The target is UPF0235 protein F4X65_04265, from a Chloroflexota bacterium.

Target sequence: MARIRVRVQPKASSNQVLDFRNGVLRVRVAAPPIDGKANAAVLDVVAKFLGVPRKDARIIRGATSREKMIEVENIDEEFLLRRLRAAERQSNERQPNERQSIEQRGR

Starting binder sequence: QFEDDEELYDFLWEDGNDFLAFAKRTLSRRRLREFERLVKIGDWEKFAYALRNNFPDAIRRFLRER

Every structure and every effect on binding here is computed, a judgment drawn from a modelled interface rather than a measurement.

Does binding survive the binder mutation E6D intact? Prediction: yes, intact. E6, in the binder's first helix, only grazes the target's P10, while the shorter D6 forms a salt bridge with the target's R66. The new charge pair brings no clear gain, so the starting design remains the baseline.

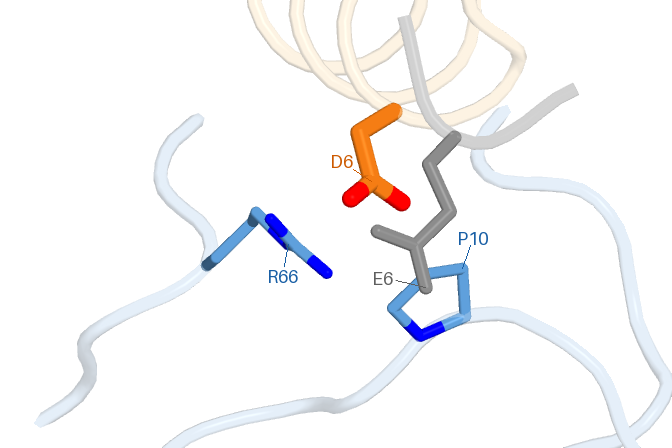
E6D beside the target's P10 and R66, with the old side chain in gray, the new one in orange and target residues in blue. Dashes in these pictures mark polar contacts in a single prediction; a bond that most other predictions lack is treated as absent in the text.

Is L20M an upgrade? Prediction: no, more of a sidegrade. Leucine and methionine both rest against the target's I34 and D35 from this spot in the first helix. Either hydrophobic chain seems able to do the job, and L20 stays.

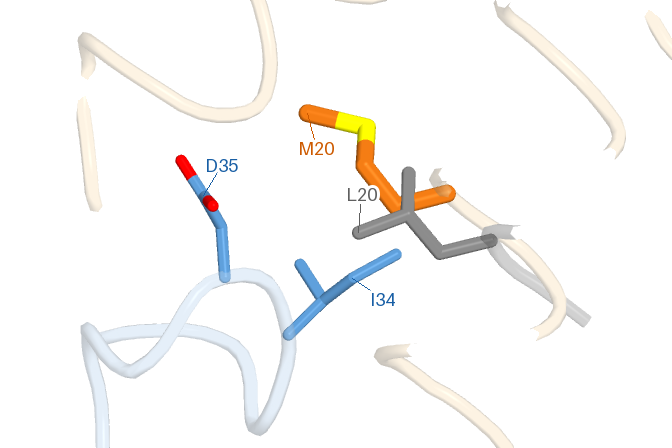
L20M with the target's I34 and D35.

Does W13S do anything to binding at all? Prediction: not really, it's neutral. W13, in the first helix, spreads across the target's V8, P33, A38, N39, T64, S65, R66 and K68. Serine keeps the packing on P33 and hydrogen-bonds to the backbone of T64 and S65, while the binder's L20 loses touch with I34. Perhaps the new bonds offset the lost surface, or the large ring contributes less than its reach suggests. The baseline is unchanged.

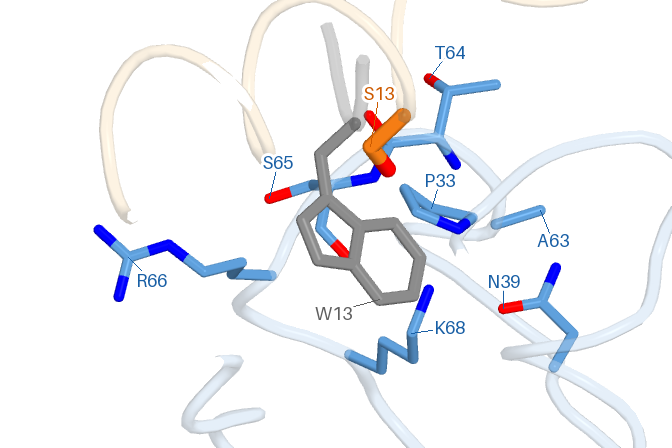
W13S among target residues including P33, T64, S65 and R66.

Does binding come through V39I intact? Prediction: yes, and it improves. From the second helix, both side chains lean on the target's I34 and K37. Isoleucine's extra carbon probably fills the space against the same partners more snugly. V39I joins the baseline.

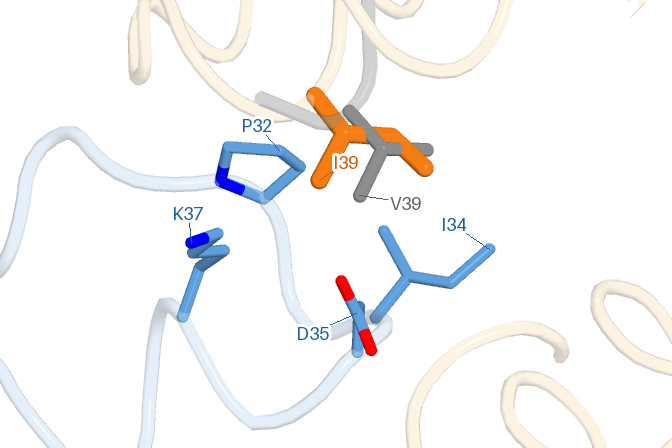
V39I with the target's P32, I34, D35 and K37.

Is F19W an upgrade? Prediction: no, a downgrade. Both rings, on the first helix, merely brush the target's I34, so the contacts leave the loss unexplained. The larger ring may sit less comfortably within the binder itself. F19 is kept.

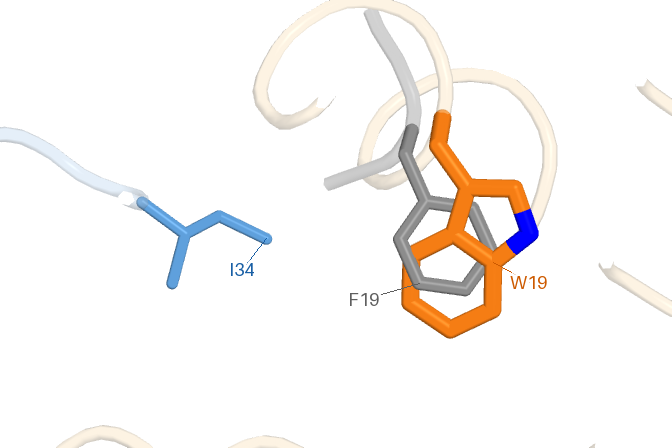
F19W near the target's I34.

Does F35I do anything to binding? Prediction: yes, it weakens it severely. F35 reaches from the second helix to the target's I34, and with isoleucine there the binder has no reliably modelled placement. Being hydrophobic is apparently not enough: the ring's length or flat face may be needed. The mutation is dropped.

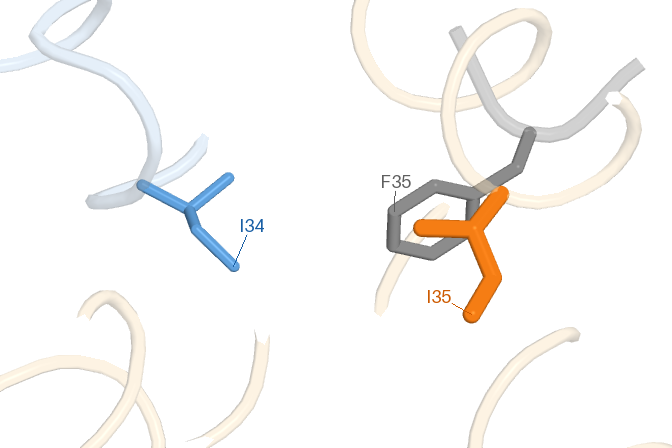
F35I next to the target's I34.

Does binding survive N17D intact? Prediction: yes, and it improves. N17, in the first helix, makes only glancing contact with the target's D35 and G36. Aspartate hydrogen-bonds to the backbone of D35, and the binder's D10 picks up packing against the target's R66. A carboxylate is a good acceptor for a backbone NH, which may explain why it suits a spot beside an acidic residue. N17D is carried forward with V39I.

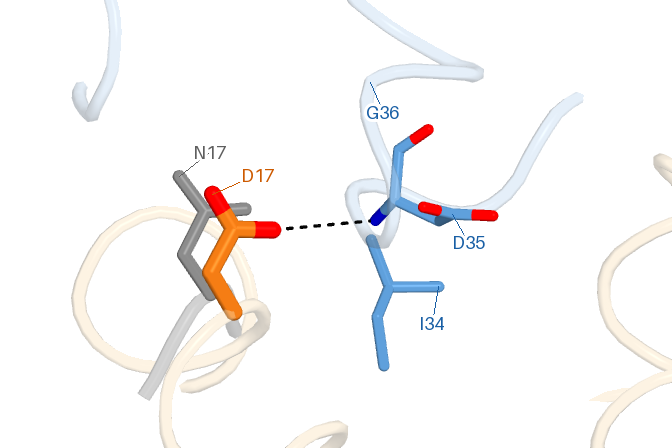
N17D with the target's I34, D35 and G36.

Is I39F an upgrade? Prediction: no, a steep downgrade. Isoleucine nestles against the target's I34 and K37, whereas the phenylalanine variant yields no trustworthy arrangement of the complex. The site seems to have room for one carbon more than valine, but not for a rigid ring. I39 stays.

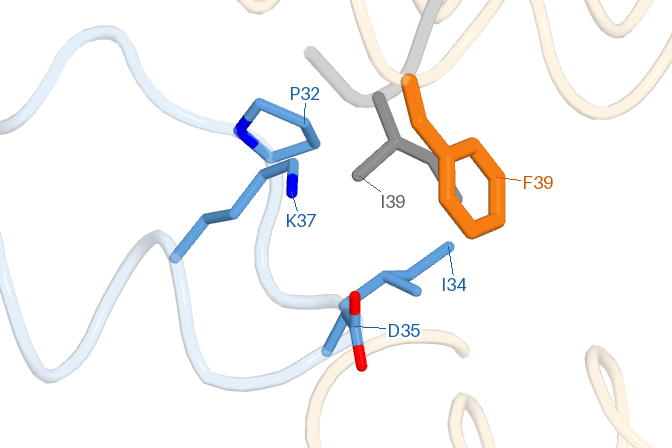
I39F with the target's P32, I34, D35 and K37.

Does E14L change binding at all? Prediction: not really, it's neutral. Glutamate and leucine alike only skim the target's T64 from the first helix, so the added hydrophobic surface finds little to cover. The binder's E6 and D10 stop packing against the target's R66, at no evident cost. The baseline keeps E14.

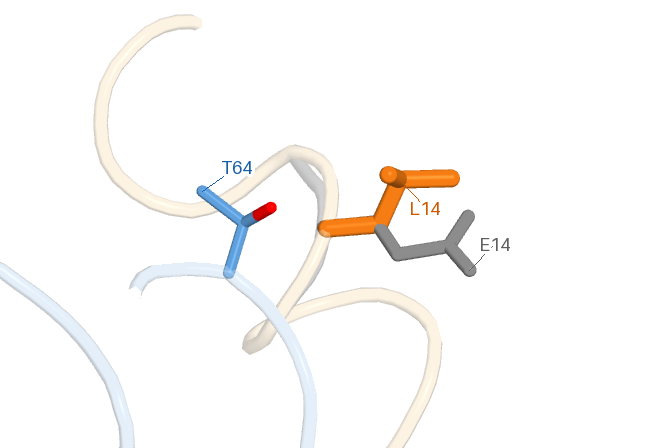
E14L near the target's T64.

Does binding survive D10H intact? Prediction: no, it weakens. D10, in the first helix, lies against the target's R66 and forms a salt bridge with it. Histidine holds no lasting contact with the target, and the binder's E6 also loses its packing on R66. Since similar packing disappears harmlessly in the previous step, the missing charge pair is the likelier cause. D10 is retained.

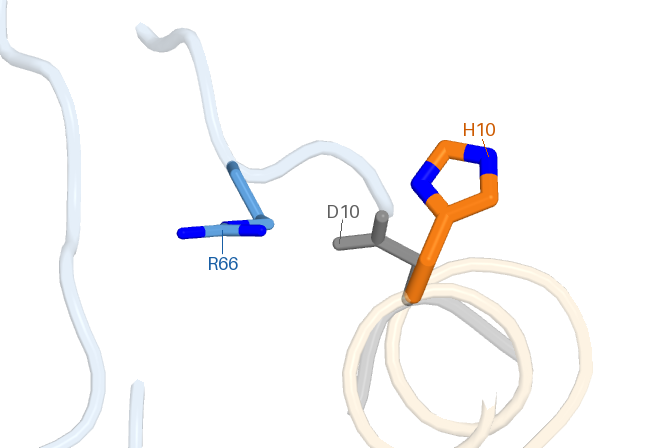
D10H with the target's R66.

Is L20P an upgrade? Prediction: no, a major downgrade. Leucine covers the target's I34 and D35, but with proline no dependable binding position emerges. Proline lacks the backbone NH that a helix relies on, so it may distort the first helix as well as remove leucine's reach. L20 remains.

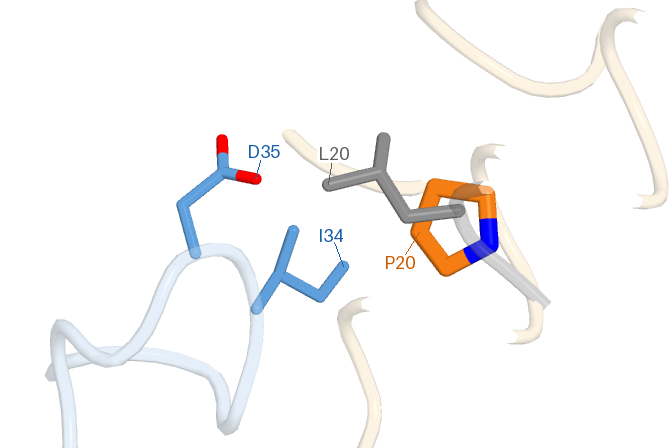
L20P with the target's I34 and D35.

Does W13M do anything to binding? Prediction: yes, it strengthens it. Methionine keeps tryptophan's contacts with the target's P33, T64, S65 and K68 and gives up V8, A38, N39 and R66. The binder's D10 also loses its packing on R66. A flexible chain may settle into this site more easily than a bulky ring, while offering packing that serine cannot. W13M enters the baseline.

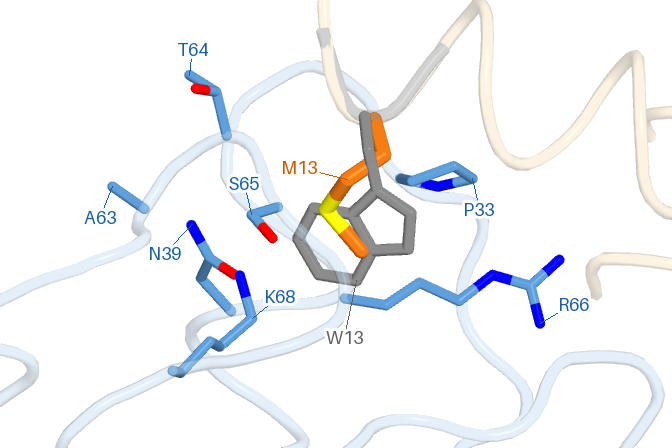
W13M among target residues including P33, T64, S65 and K68.

Does binding hold up under D5N? Prediction: yes, intact. Neither residue, early in the first helix, keeps any regular contact with the target, which is probably why removing this charge matters so little. The baseline keeps D5.

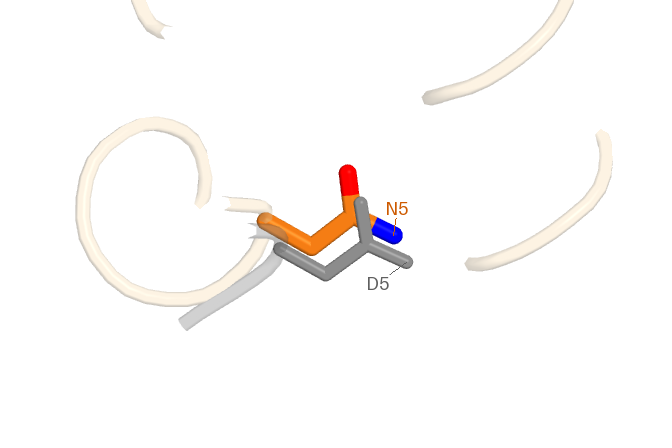
D5N, with no target residue near enough to be drawn.

Is L20H an upgrade? Prediction: no, a downgrade. Histidine still meets the target's I34 but loses leucine's contact with D35. A flat, polar ring seems to cover this patch less well than leucine or methionine, both of which touch the pair. L20 stays.

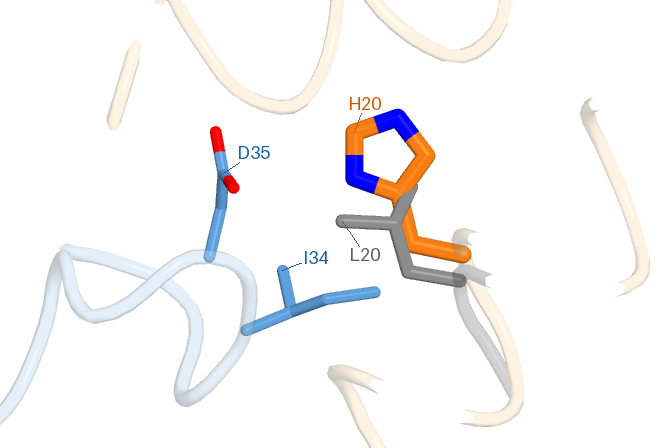
L20H with the target's I34 and D35.

Does F19R do anything to binding at all? Prediction: yes, it weakens it drastically. F19 has only a faint contact with the target's I34, yet the arginine variant cannot be placed on the target with any certainty. Taken with F19W, this suggests that phenylalanine supports the binder's own packing, which extra bulk or a charge could upset. The mutation is discarded.

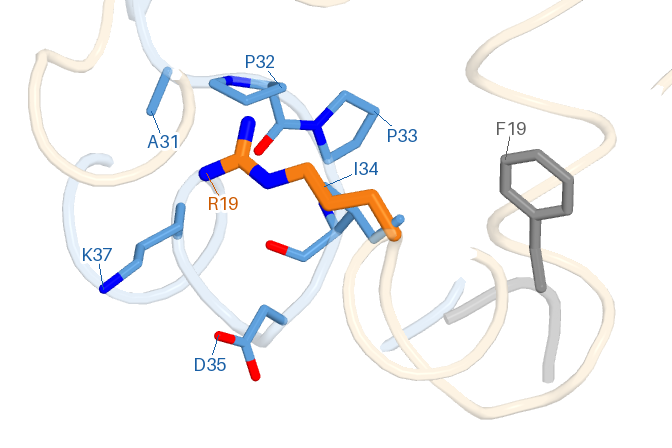
F19R laid onto the baseline's pose, with target residues including P32, P33, I34 and D35.

Does binding survive E14D intact? Prediction: no, it weakens. Both acids scarcely reach the target's T64, so the contacts offer no explanation. Aspartate favors helices less than glutamate or leucine does, which would fit both results at this position. E14 is kept.

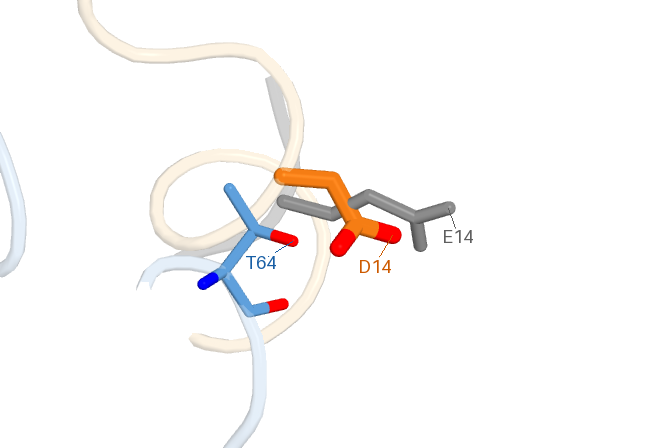
E14D near the target's T64.

Is M13Y an upgrade? Prediction: no, a sharp downgrade. Tyrosine keeps methionine's contacts with the target's P33, T64, S65 and K68, adds R66, and hydrogen-bonds to N39 and K68. The richer set of contacts does not account for the loss. As may be true of tryptophan, a rigid ring could be fitting here only at the price of strain or of burying polar groups. M13 stays.

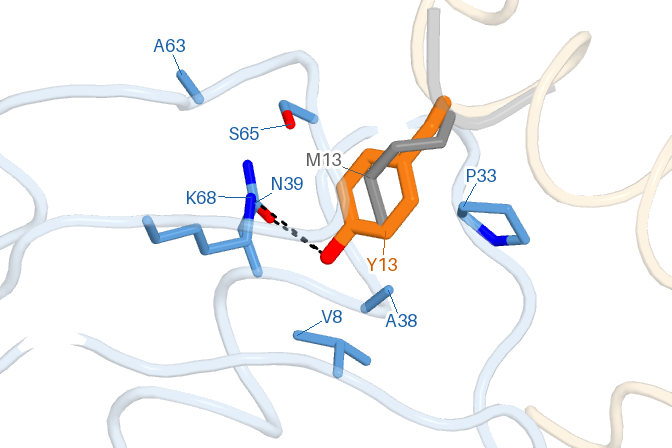
M13Y among target residues including P33, N39, S65 and K68.

The best design overall carries V39I, N17D and W13M. It is predicted to bind far better than the starting design, and its interface is modelled with confidence.

Final binder sequence: QFEDDEELYDFLMEDGDDFLAFAKRTLSRRRLREFERLIKIGDWEKFAYALRNNFPDAIRRFLRER

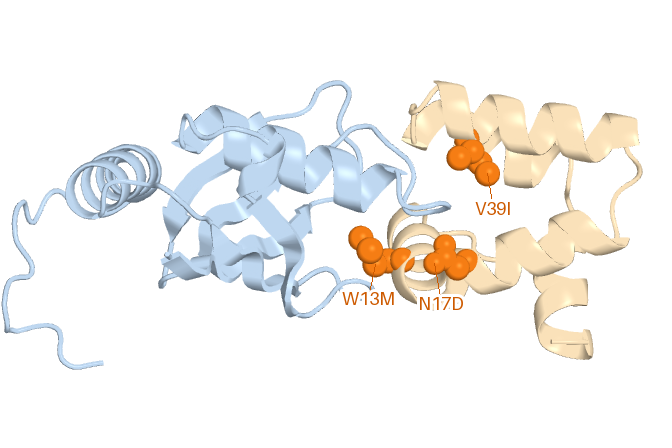
The whole final complex, with the target in pale blue, the binder in pale orange and the side chains that differ from the start as orange spheres.

So what does this target want from a binder? The predictions favor close hydrophobic cover of its loop around P32, P33 and I34. The binder's Y9, L12, M13 and W44 meet P33, W44 and F47 meet P32, and L20, F35, I39 and F47 surround I34. Backbone hydrogen bonds tie the binder's G42 and W44 to the target's A31 and A30. Of these binder positions, 9, 12, 42, 44 and 47 are never mutated, so their preferences are untested.

Where alternatives are tried, the predictions favor flexible methionine at binder position 13, leucine or methionine at 20, phenylalanine at 35 and isoleucine at 39. They also favor keeping phenylalanine at 19, although it hardly touches the target. Among polar residues, they prefer aspartate at 10, pairing with the target's R66, and aspartate at 17, near the backbone of the target's D35. Positions 5 and 6 tolerate the conservative changes tried.

The predictions argue against aromatic rings at 13 and 39, proline or histidine at 20, isoleucine at 35, tryptophan or arginine at 19, histidine at 10 and aspartate at 14. Throughout, they appear to reward a side chain that fits its site more than one that simply touches more of the target.